Side-chain edits in a minibinder directed at a Metabacillus replication protein

The starting design was a 65-residue minibinder that set one helix and one strand against its target, a replication protein from Metabacillus, of which the sequence below may be a single domain. All structures and effects described here are model predictions, and none was tested by experiment.

Target sequence: MAKFKMVNTGFWRDPVVQEMAWEEKYFYLYLLTNPHATTDGSYQVSIEQISQKTRLSIEEVQALISRFSEHYQLISYNYETCEINVKKQGAYLQD

Starting binder sequence: MSDREIADAIVVAIKVLIDLVIDRARRRGRPPRLRITIIRRGGLLIIEITDEDDDEPEQIIFYDD

Predicted complex (target, then binder):
Amino acid sequence: MAKFKMVNTGFWRDPVVQEMAWEEKYFYLYLLTNPHATTDGSYQVSIEQISQKTRLSIEEVQALISRFSEHYQLISYNYETCEINVKKQGAYLQD
Amino acid sequence: MSDREIADAIVVAIKVLIDLVIDRARRRGRPPRLRITIIRRGGLLIIEITDEDDDEPEQIIFYDD
Repeated sequence: MAKFKMVNTGFWRDPVVQEMAWEEKYFYLYLLTNPHATTDGSYQVSIEQISQKTRLSIEEVQALISRFSEHYQLISYNYETCEINVKKQGAYLQD
Repeated sequence: MSDREIADAIVVAIKVLIDLVIDRARRRGRPPRLRITIIRRGGLLIIEITDEDDDEPEQIIFYDD
């Protein structure tokens, strides 16, 4: 019952990731590898759950979601359904 | 992986994994006894965090094509 995620080193070589601050790299890796993450990149997670698991404030999580969706264009988040989509999940992950 | 990529991978992965392990220990109502293992072998970088009182280690493995 090993729980692991395999992440291609291309994650660290991606120019978009290289421009990220440390906290942003952490947030992105968390979104890709947390236990709720799926192989198609879509899953349900509330802002409150993300805040609790990352120990970031609600405001910090909202700012990161905005930055990742609007600036990096790597995710989308639906606040009504609490569904996140991580757009490049298949580029880095292998189960 | 360059030295900088390795350092970033270790720091970021440890943070992700520690949060998972600590959260699980907190739900069990006891402090964790953590062991961190970092291995570079055959093109892999393996980061593992284990709570010594828990049978389920958490791992992230970085791999090259």

The binder's first helix lay across target Trp12, Trp22, Tyr26 and Leu29, with binder Val12 and Val16 at the center of this hydrophobic patch, and continued toward target Lys53 and Arg55. The binder's third strand paired through backbone hydrogen bonds with the target segment from Lys3 to Thr9. Each variant was compared with the baseline, the best design up to that point.

The first variant, p.Asp65Asn, changed the binder's terminal residue, which hydrogen-bonded to target Asn8. Predicted affinity was essentially unchanged, and the starting design remained the baseline. Asparagine made the same bond, suggesting that this contact did not need a charged side chain.

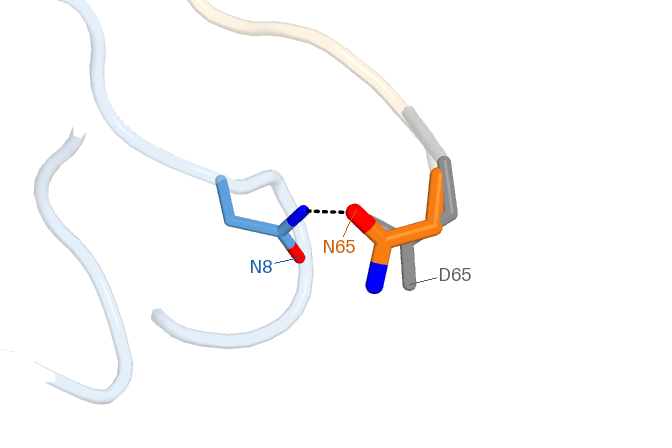
Binder edit p.Asp65Asn beside target Asn8, with the old side chain in gray, the new one in orange and the target in blue. Dashes in these pictures mark polar contacts in a single prediction; the text follows the consensus of the predictions, so the two can differ.

The edit p.Leu20Arg replaced a helix leucine that rested against target Pro35. It was computed to be favorable and entered the baseline. The arginine lay along target Thr33 and hydrogen-bonded to its side chain and to the backbone of target Tyr30 and Thr33, while binder Tyr63 lost a hydrogen bond to target Gln94. A long hydrogen-bond donor probably suited this site because it could engage polar groups that leucine could not.

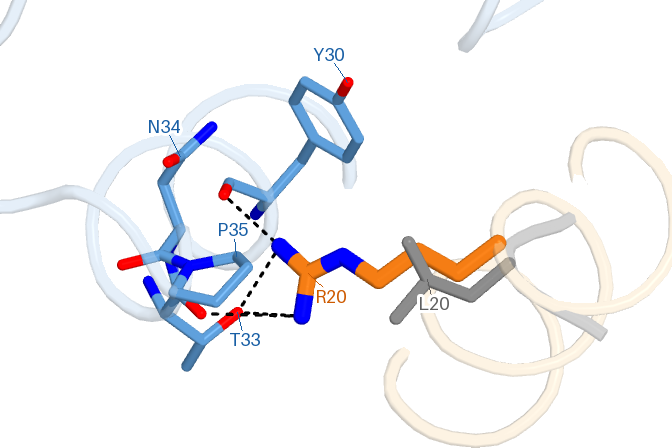
Binder edit p.Leu20Arg with target Tyr30, Thr33, Asn34 and Pro35.

The next variant combined p.Tyr63Phe and p.Asp65Glu. Binder Tyr63, in the paired strand, touched target Met6, Val7, Asn8 and Gln94, and binder Asp65 bonded to target Asn8. Predicted affinity decreased sharply, and neither edit was kept. Phenylalanine preserved the tyrosine's contacts, but glutamate touched target Asn8 without bonding to it. Binder Arg20 also lost its bond to target Tyr30, and binder Asp64 its packing against target Thr9. The lost bonds may have contributed, although this variant alone could not separate the edits.

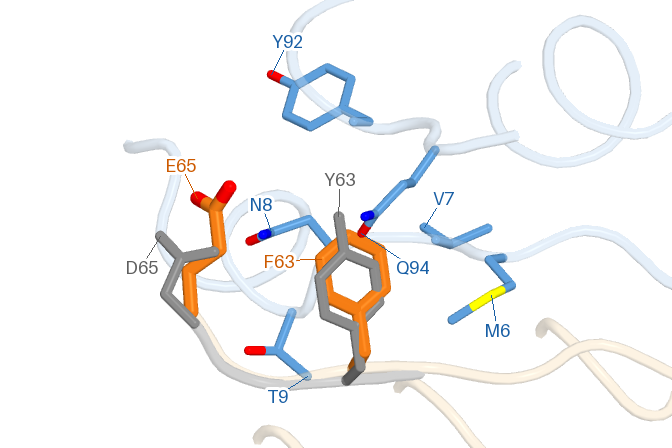
Binder edits p.Tyr63Phe and p.Asp65Glu with target Met6 to Thr9, Tyr92 and Gln94.

Another pair, p.Arg20Trp and p.Tyr63Ser, replaced the arginine bonded to target Tyr30 and Thr33 and the ring lying over target Met6 to Asn8. This variant came out far behind in the prediction and was dropped. Tryptophan contacted target Thr33, Asn34 and Pro35 without hydrogen bonds, serine retained only the strand pairing, and binder Asp65 lost its bond to target Asn8. Missing polar bonds, missing ring packing or both could account for the result.

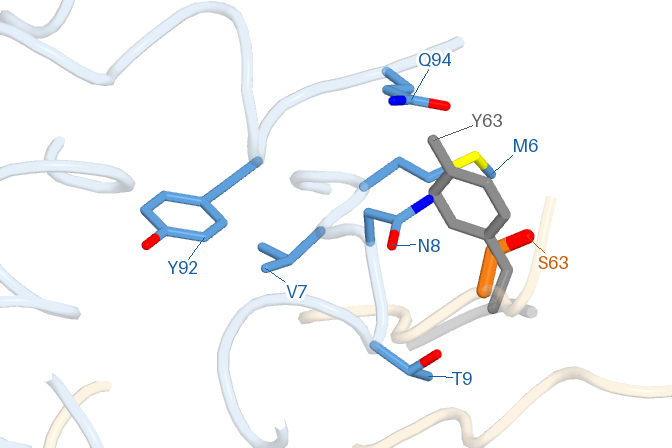
Binder edit p.Tyr63Ser with target Met6 to Thr9, Tyr92 and Gln94.

In p.Phe62Ile, the edited residue was a strand phenylalanine nestled among target Val7, Trp12 and Leu29. The change was expected to reduce affinity, so phenylalanine stayed. Isoleucine reached only target Trp12, and binder Val12 lost contact with target Trp12 and Tyr26, although binder Tyr63 regained its bond to target Gln94. The shorter, branched side chain apparently could not span the space between the target's strand and helices.

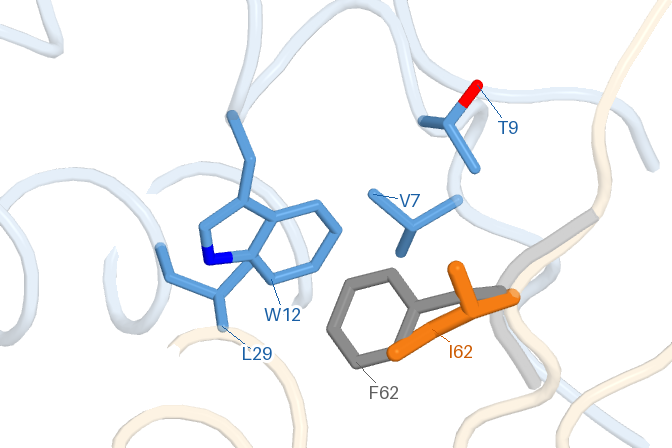
Binder edit p.Phe62Ile with target Val7, Thr9, Trp12 and Leu29.

The edits p.Tyr63Val and p.Asp65Asn again altered the ring over target Met6 to Asn8 and the aspartate bonded to target Asn8. The combination was computed to be unfavorable and was not retained. Asparagine kept the hydrogen bond, whereas valine kept the strand pairing but packed only against target Met6. Since p.Asp65Asn alone had been neutral in the starting design, the smaller side chain at binder position 63 was the likelier cause.

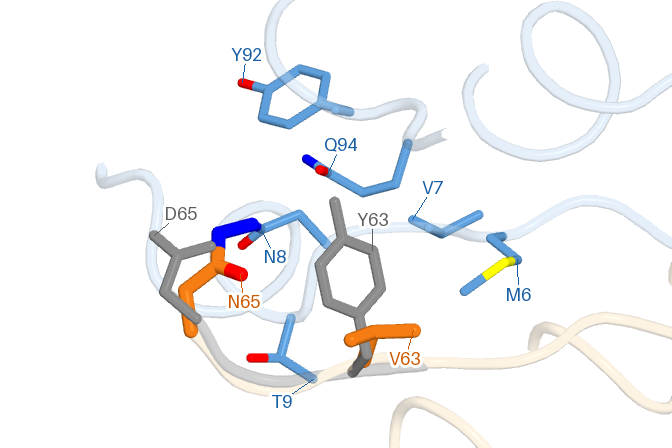
Binder edits p.Tyr63Val and p.Asp65Asn with target Met6 to Thr9, Tyr92 and Gln94.

On its own, p.Tyr63Phe removed just the hydroxyl from the ring touching target Met6, Val7, Asn8 and Gln94. Predicted affinity decreased, and the baseline stood. The ring's contacts were unchanged and did not explain the result; the only loss was the distant bond from binder Arg20 to target Tyr30. The decline was smaller than when p.Asp65Glu was also present, suggesting that the glutamate had added a cost.

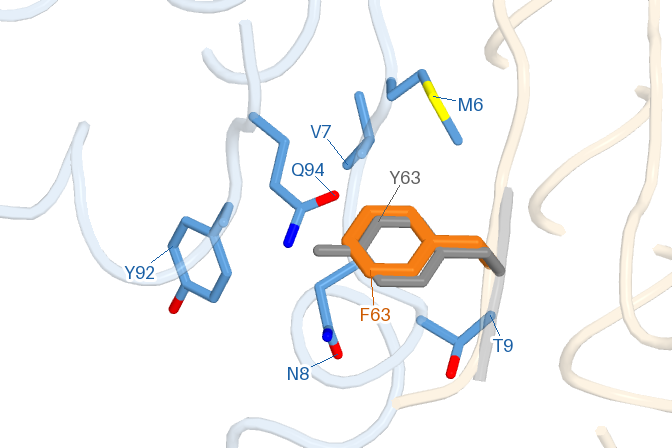
Binder edit p.Tyr63Phe with target Met6 to Thr9, Tyr92 and Gln94.

The pair p.Ala9Pro and p.Phe62Gln changed two binder residues that met target Trp12, the phenylalanine also touching target Val7 and Leu29. It was predicted to be severely damaging and was discarded. The variant could not be placed reliably on the target, so its contacts were unknown. Proline tends to disrupt helices and glutamine is poorly suited to a hydrophobic site, so either could have been responsible.

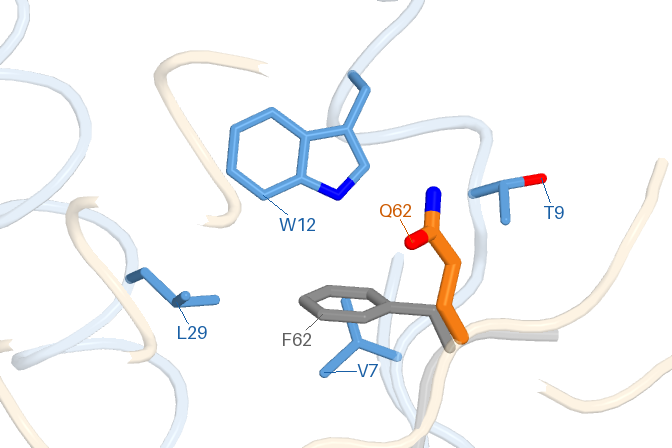
Binder edit p.Phe62Gln, superimposed on the earlier design's pose, with target Val7, Thr9, Trp12 and Leu29.

Two helix edits followed, p.Glu5Gln and p.Val11Asp. Binder Glu5 touched target Trp12 and formed a salt bridge with target Arg13, while binder Val11 leaned on target Trp22. Predicted affinity increased, and both edits were carried forward. Glutamine gave up the salt bridge but stayed against target Trp12 and hydrogen-bonded to its backbone, whereas aspartate only grazed target Trp22. Binder Met1 gained contact with target Trp12, and new salt bridges joined binder Asp8 to target Lys25 and binder Glu56 to target Lys3. The backbone bond and these wider adjustments may have helped, but neither edit was tested alone.

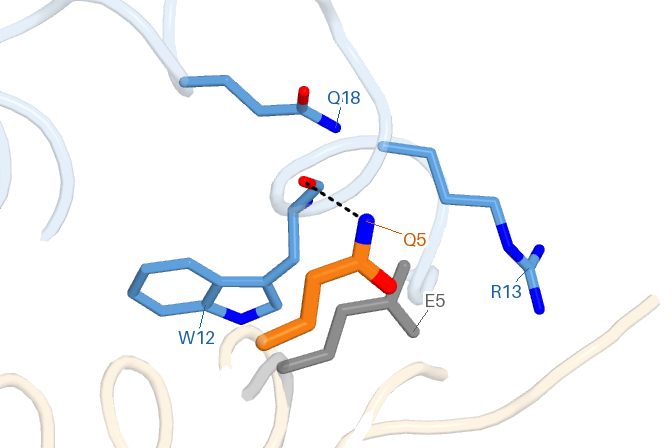
Binder edit p.Glu5Gln with target Trp12, Arg13 and Gln18.

Further along the helix, p.Asp19Phe replaced an aspartate that hydrogen-bonded to target Tyr26 and formed a salt bridge with target Arg55. The variant came out ahead in the prediction and became the baseline. The ring settled against target Thr54 and Arg55, and binder Asp23 took up a salt bridge with that arginine, while binder Arg20 lost its bond to target Tyr30. The gain plausibly came from adding ring packing while a neighboring acid continued to balance the target's charge.

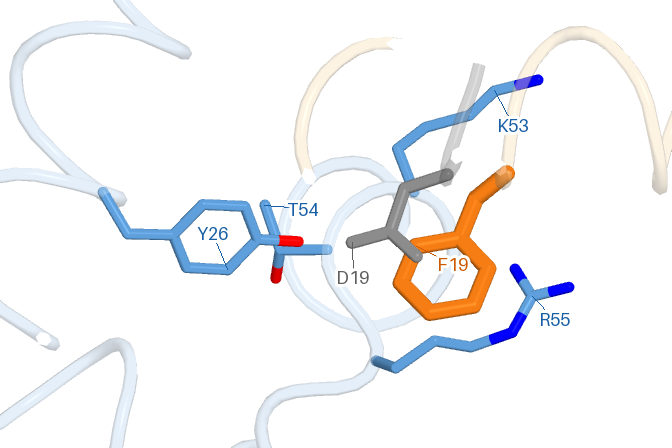
Binder edit p.Asp19Phe with target Tyr26, Lys53, Thr54 and Arg55.

The edit p.Lys15Glu reversed the charge of a helix residue lying against target Trp22 and Tyr26. It was predicted to be tolerated, without benefit, and was not adopted. Glutamate touched the same rings, suggesting that the side chain's carbon atoms mattered more than its charge. Elsewhere, binder Pro57 gained a backbone bond to target Lys3, and binder Phe19 lost contact with target Thr54.

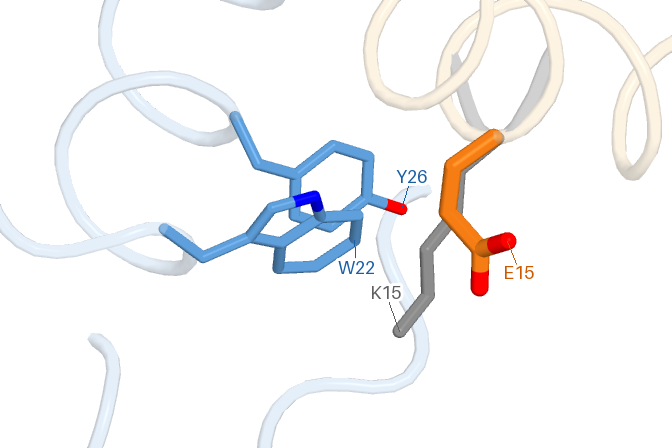
Binder edit p.Lys15Glu with target Trp22 and Tyr26.

In the third strand, p.Glu58Leu changed a residue that only brushed target Lys3. This was computed to be strongly unfavorable, and glutamate was retained. Leucine made no consistent contact with the target, and binder Asp11 and Phe19 lost contact with target Trp22 and Thr54, respectively. These small changes did not explain so large an effect.

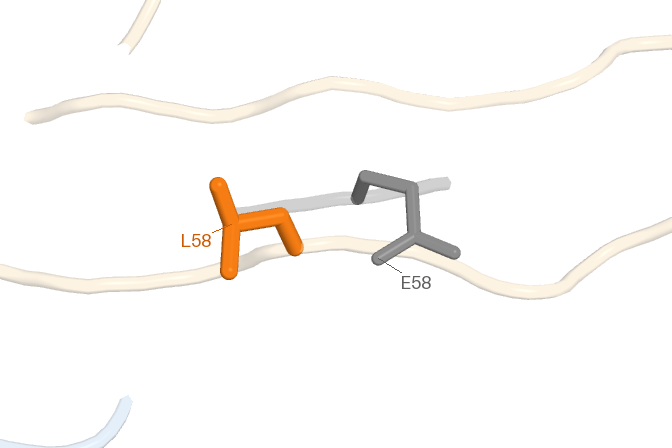
Binder edit p.Glu58Leu, with the old binder superimposed on the new pose and no target residue near enough to be drawn.

The edit p.Tyr63Phe then recurred in the updated baseline, where the tyrosine covered target Met6 to Asn8, touched target Asp95 and hydrogen-bonded to that residue's backbone. Predicted affinity stayed about level, and tyrosine was kept. Phenylalanine maintained the strand contacts and touched target Gln94 instead of Asp95. Given the earlier decrease, the hydroxyl's value appeared to depend on the rest of the design.

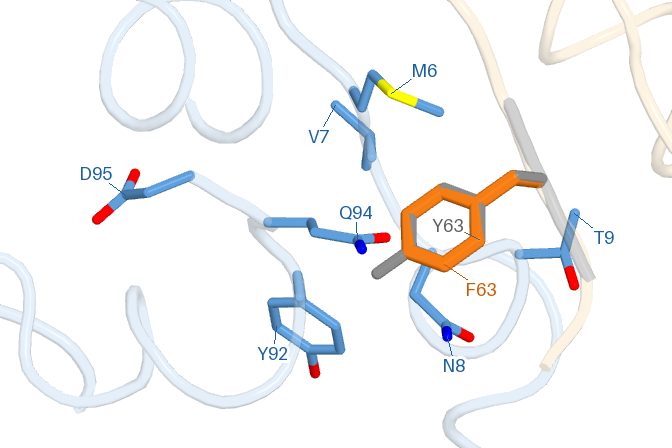
Binder edit p.Tyr63Phe with target Met6 to Thr9, Tyr92, Gln94 and Asp95.

A related variant joined p.Gln59Arg to p.Tyr63Phe, altering the same tyrosine along with a strand glutamine that touched target Phe4 and paired with the backbone of target Lys5. It came out roughly even in the prediction, leaving the baseline in place. Arginine stayed against target Phe4 but lost the backbone bond, phenylalanine behaved as before, and binder Asp11 gained a hydrogen bond to target Trp22. Preserved packing at both positions may explain the tolerance.

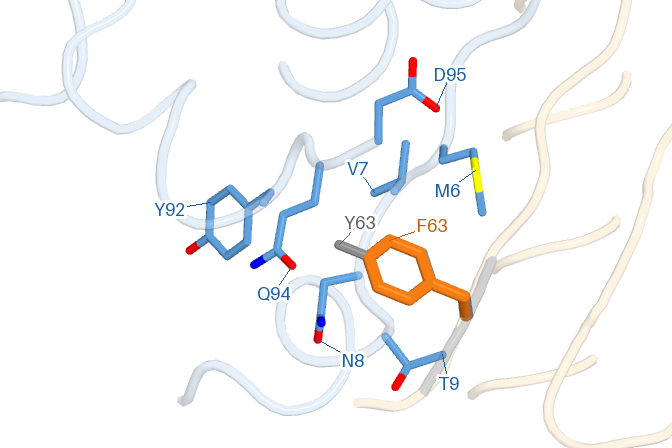
Binder edit p.Tyr63Phe in the paired variant, with target Met6 to Thr9, Tyr92, Gln94 and Asp95.

The edits p.Gln5Glu and p.Tyr63Gln replaced the glutamine bonded to the backbone of target Trp12 and the ring touching target Met6 to Asn8 and Asp95. Together they were expected to reduce affinity and were set aside. Binder Glu5 recovered its salt bridge with target Arg13 but lost the backbone bond. Binder Gln63 kept its strand pairing but packed only against target Met6, and binder Gln59 lost its bond to target Lys5. The reduced packing echoed the serine and valine variants, though the reversal at binder position 5 may also have mattered.

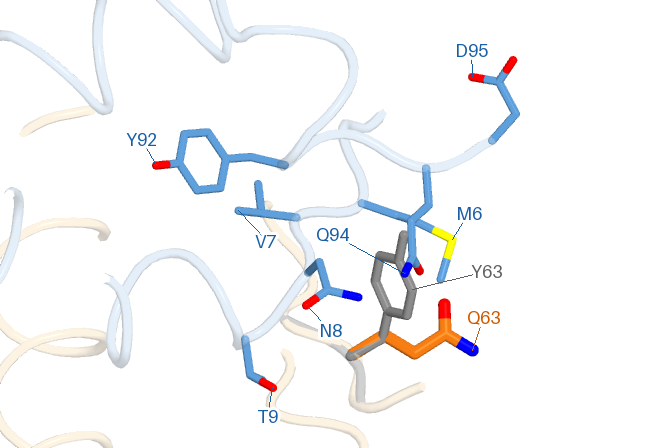
Binder edit p.Tyr63Gln with target Met6 to Thr9, Tyr92, Gln94 and Asp95.

Applied alone, p.Gln59Arg changed the residue that touched target Phe4 and paired with target Lys5. It was computed to be neutral and was not carried forward. Arginine kept both interactions, probably because either long side chain could lie against the ring while the backbone supplied the bond.

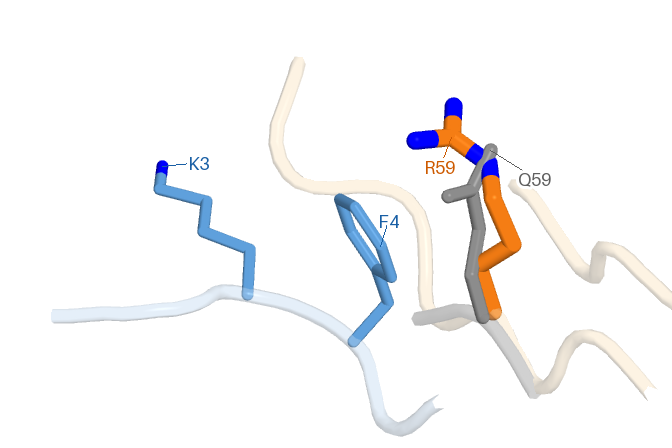
Binder edit p.Gln59Arg with target Lys3 and Phe4.

The best design overall carried p.Glu5Gln, p.Val11Asp, p.Asp19Phe and p.Leu20Arg. It came out far ahead of the starting design in the prediction, and its interface was modelled with confidence.

Final binder sequence: MSDRQIADAIDVAIKVLIFRVIDRARRRGRPPRLRITIIRRGGLLIIEITDEDDDEPEQIIFYDD

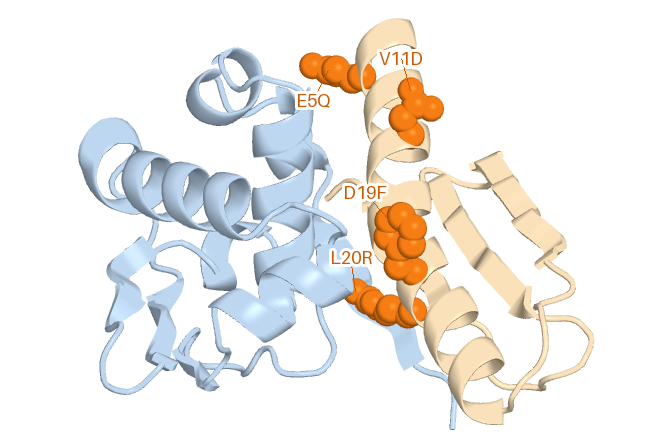
The final complex, with the target in pale blue, the binder in pale orange and side chains that differ from the start as orange spheres.

Overall, the predictions favored a binder that paired a strand with target Lys5 to Thr9 and laid small hydrophobic helix residues (binder Ala9, Val12 and Val16) across the target's aromatic patch. In the binder's strand, they favored phenylalanine at position 62, reaching target Val7, Trp12 and Leu29, and an aromatic ring at 63, with tyrosine the safer choice. In its helix, they favored arginine at 20 for hydrogen bonding at target Thr33, phenylalanine at 19 beside target Arg55 with an acid nearby at 23, and glutamine at 5 together with aspartate at 11. The binder tolerated glutamate at 15, arginine at 59 and asparagine at 65. The predictions argued against removing the rings at binder positions 62 and 63 or placing leucine at 58 and, less certainly because they appeared only in pairs, against proline at 9, tryptophan at 20 and glutamate at 65.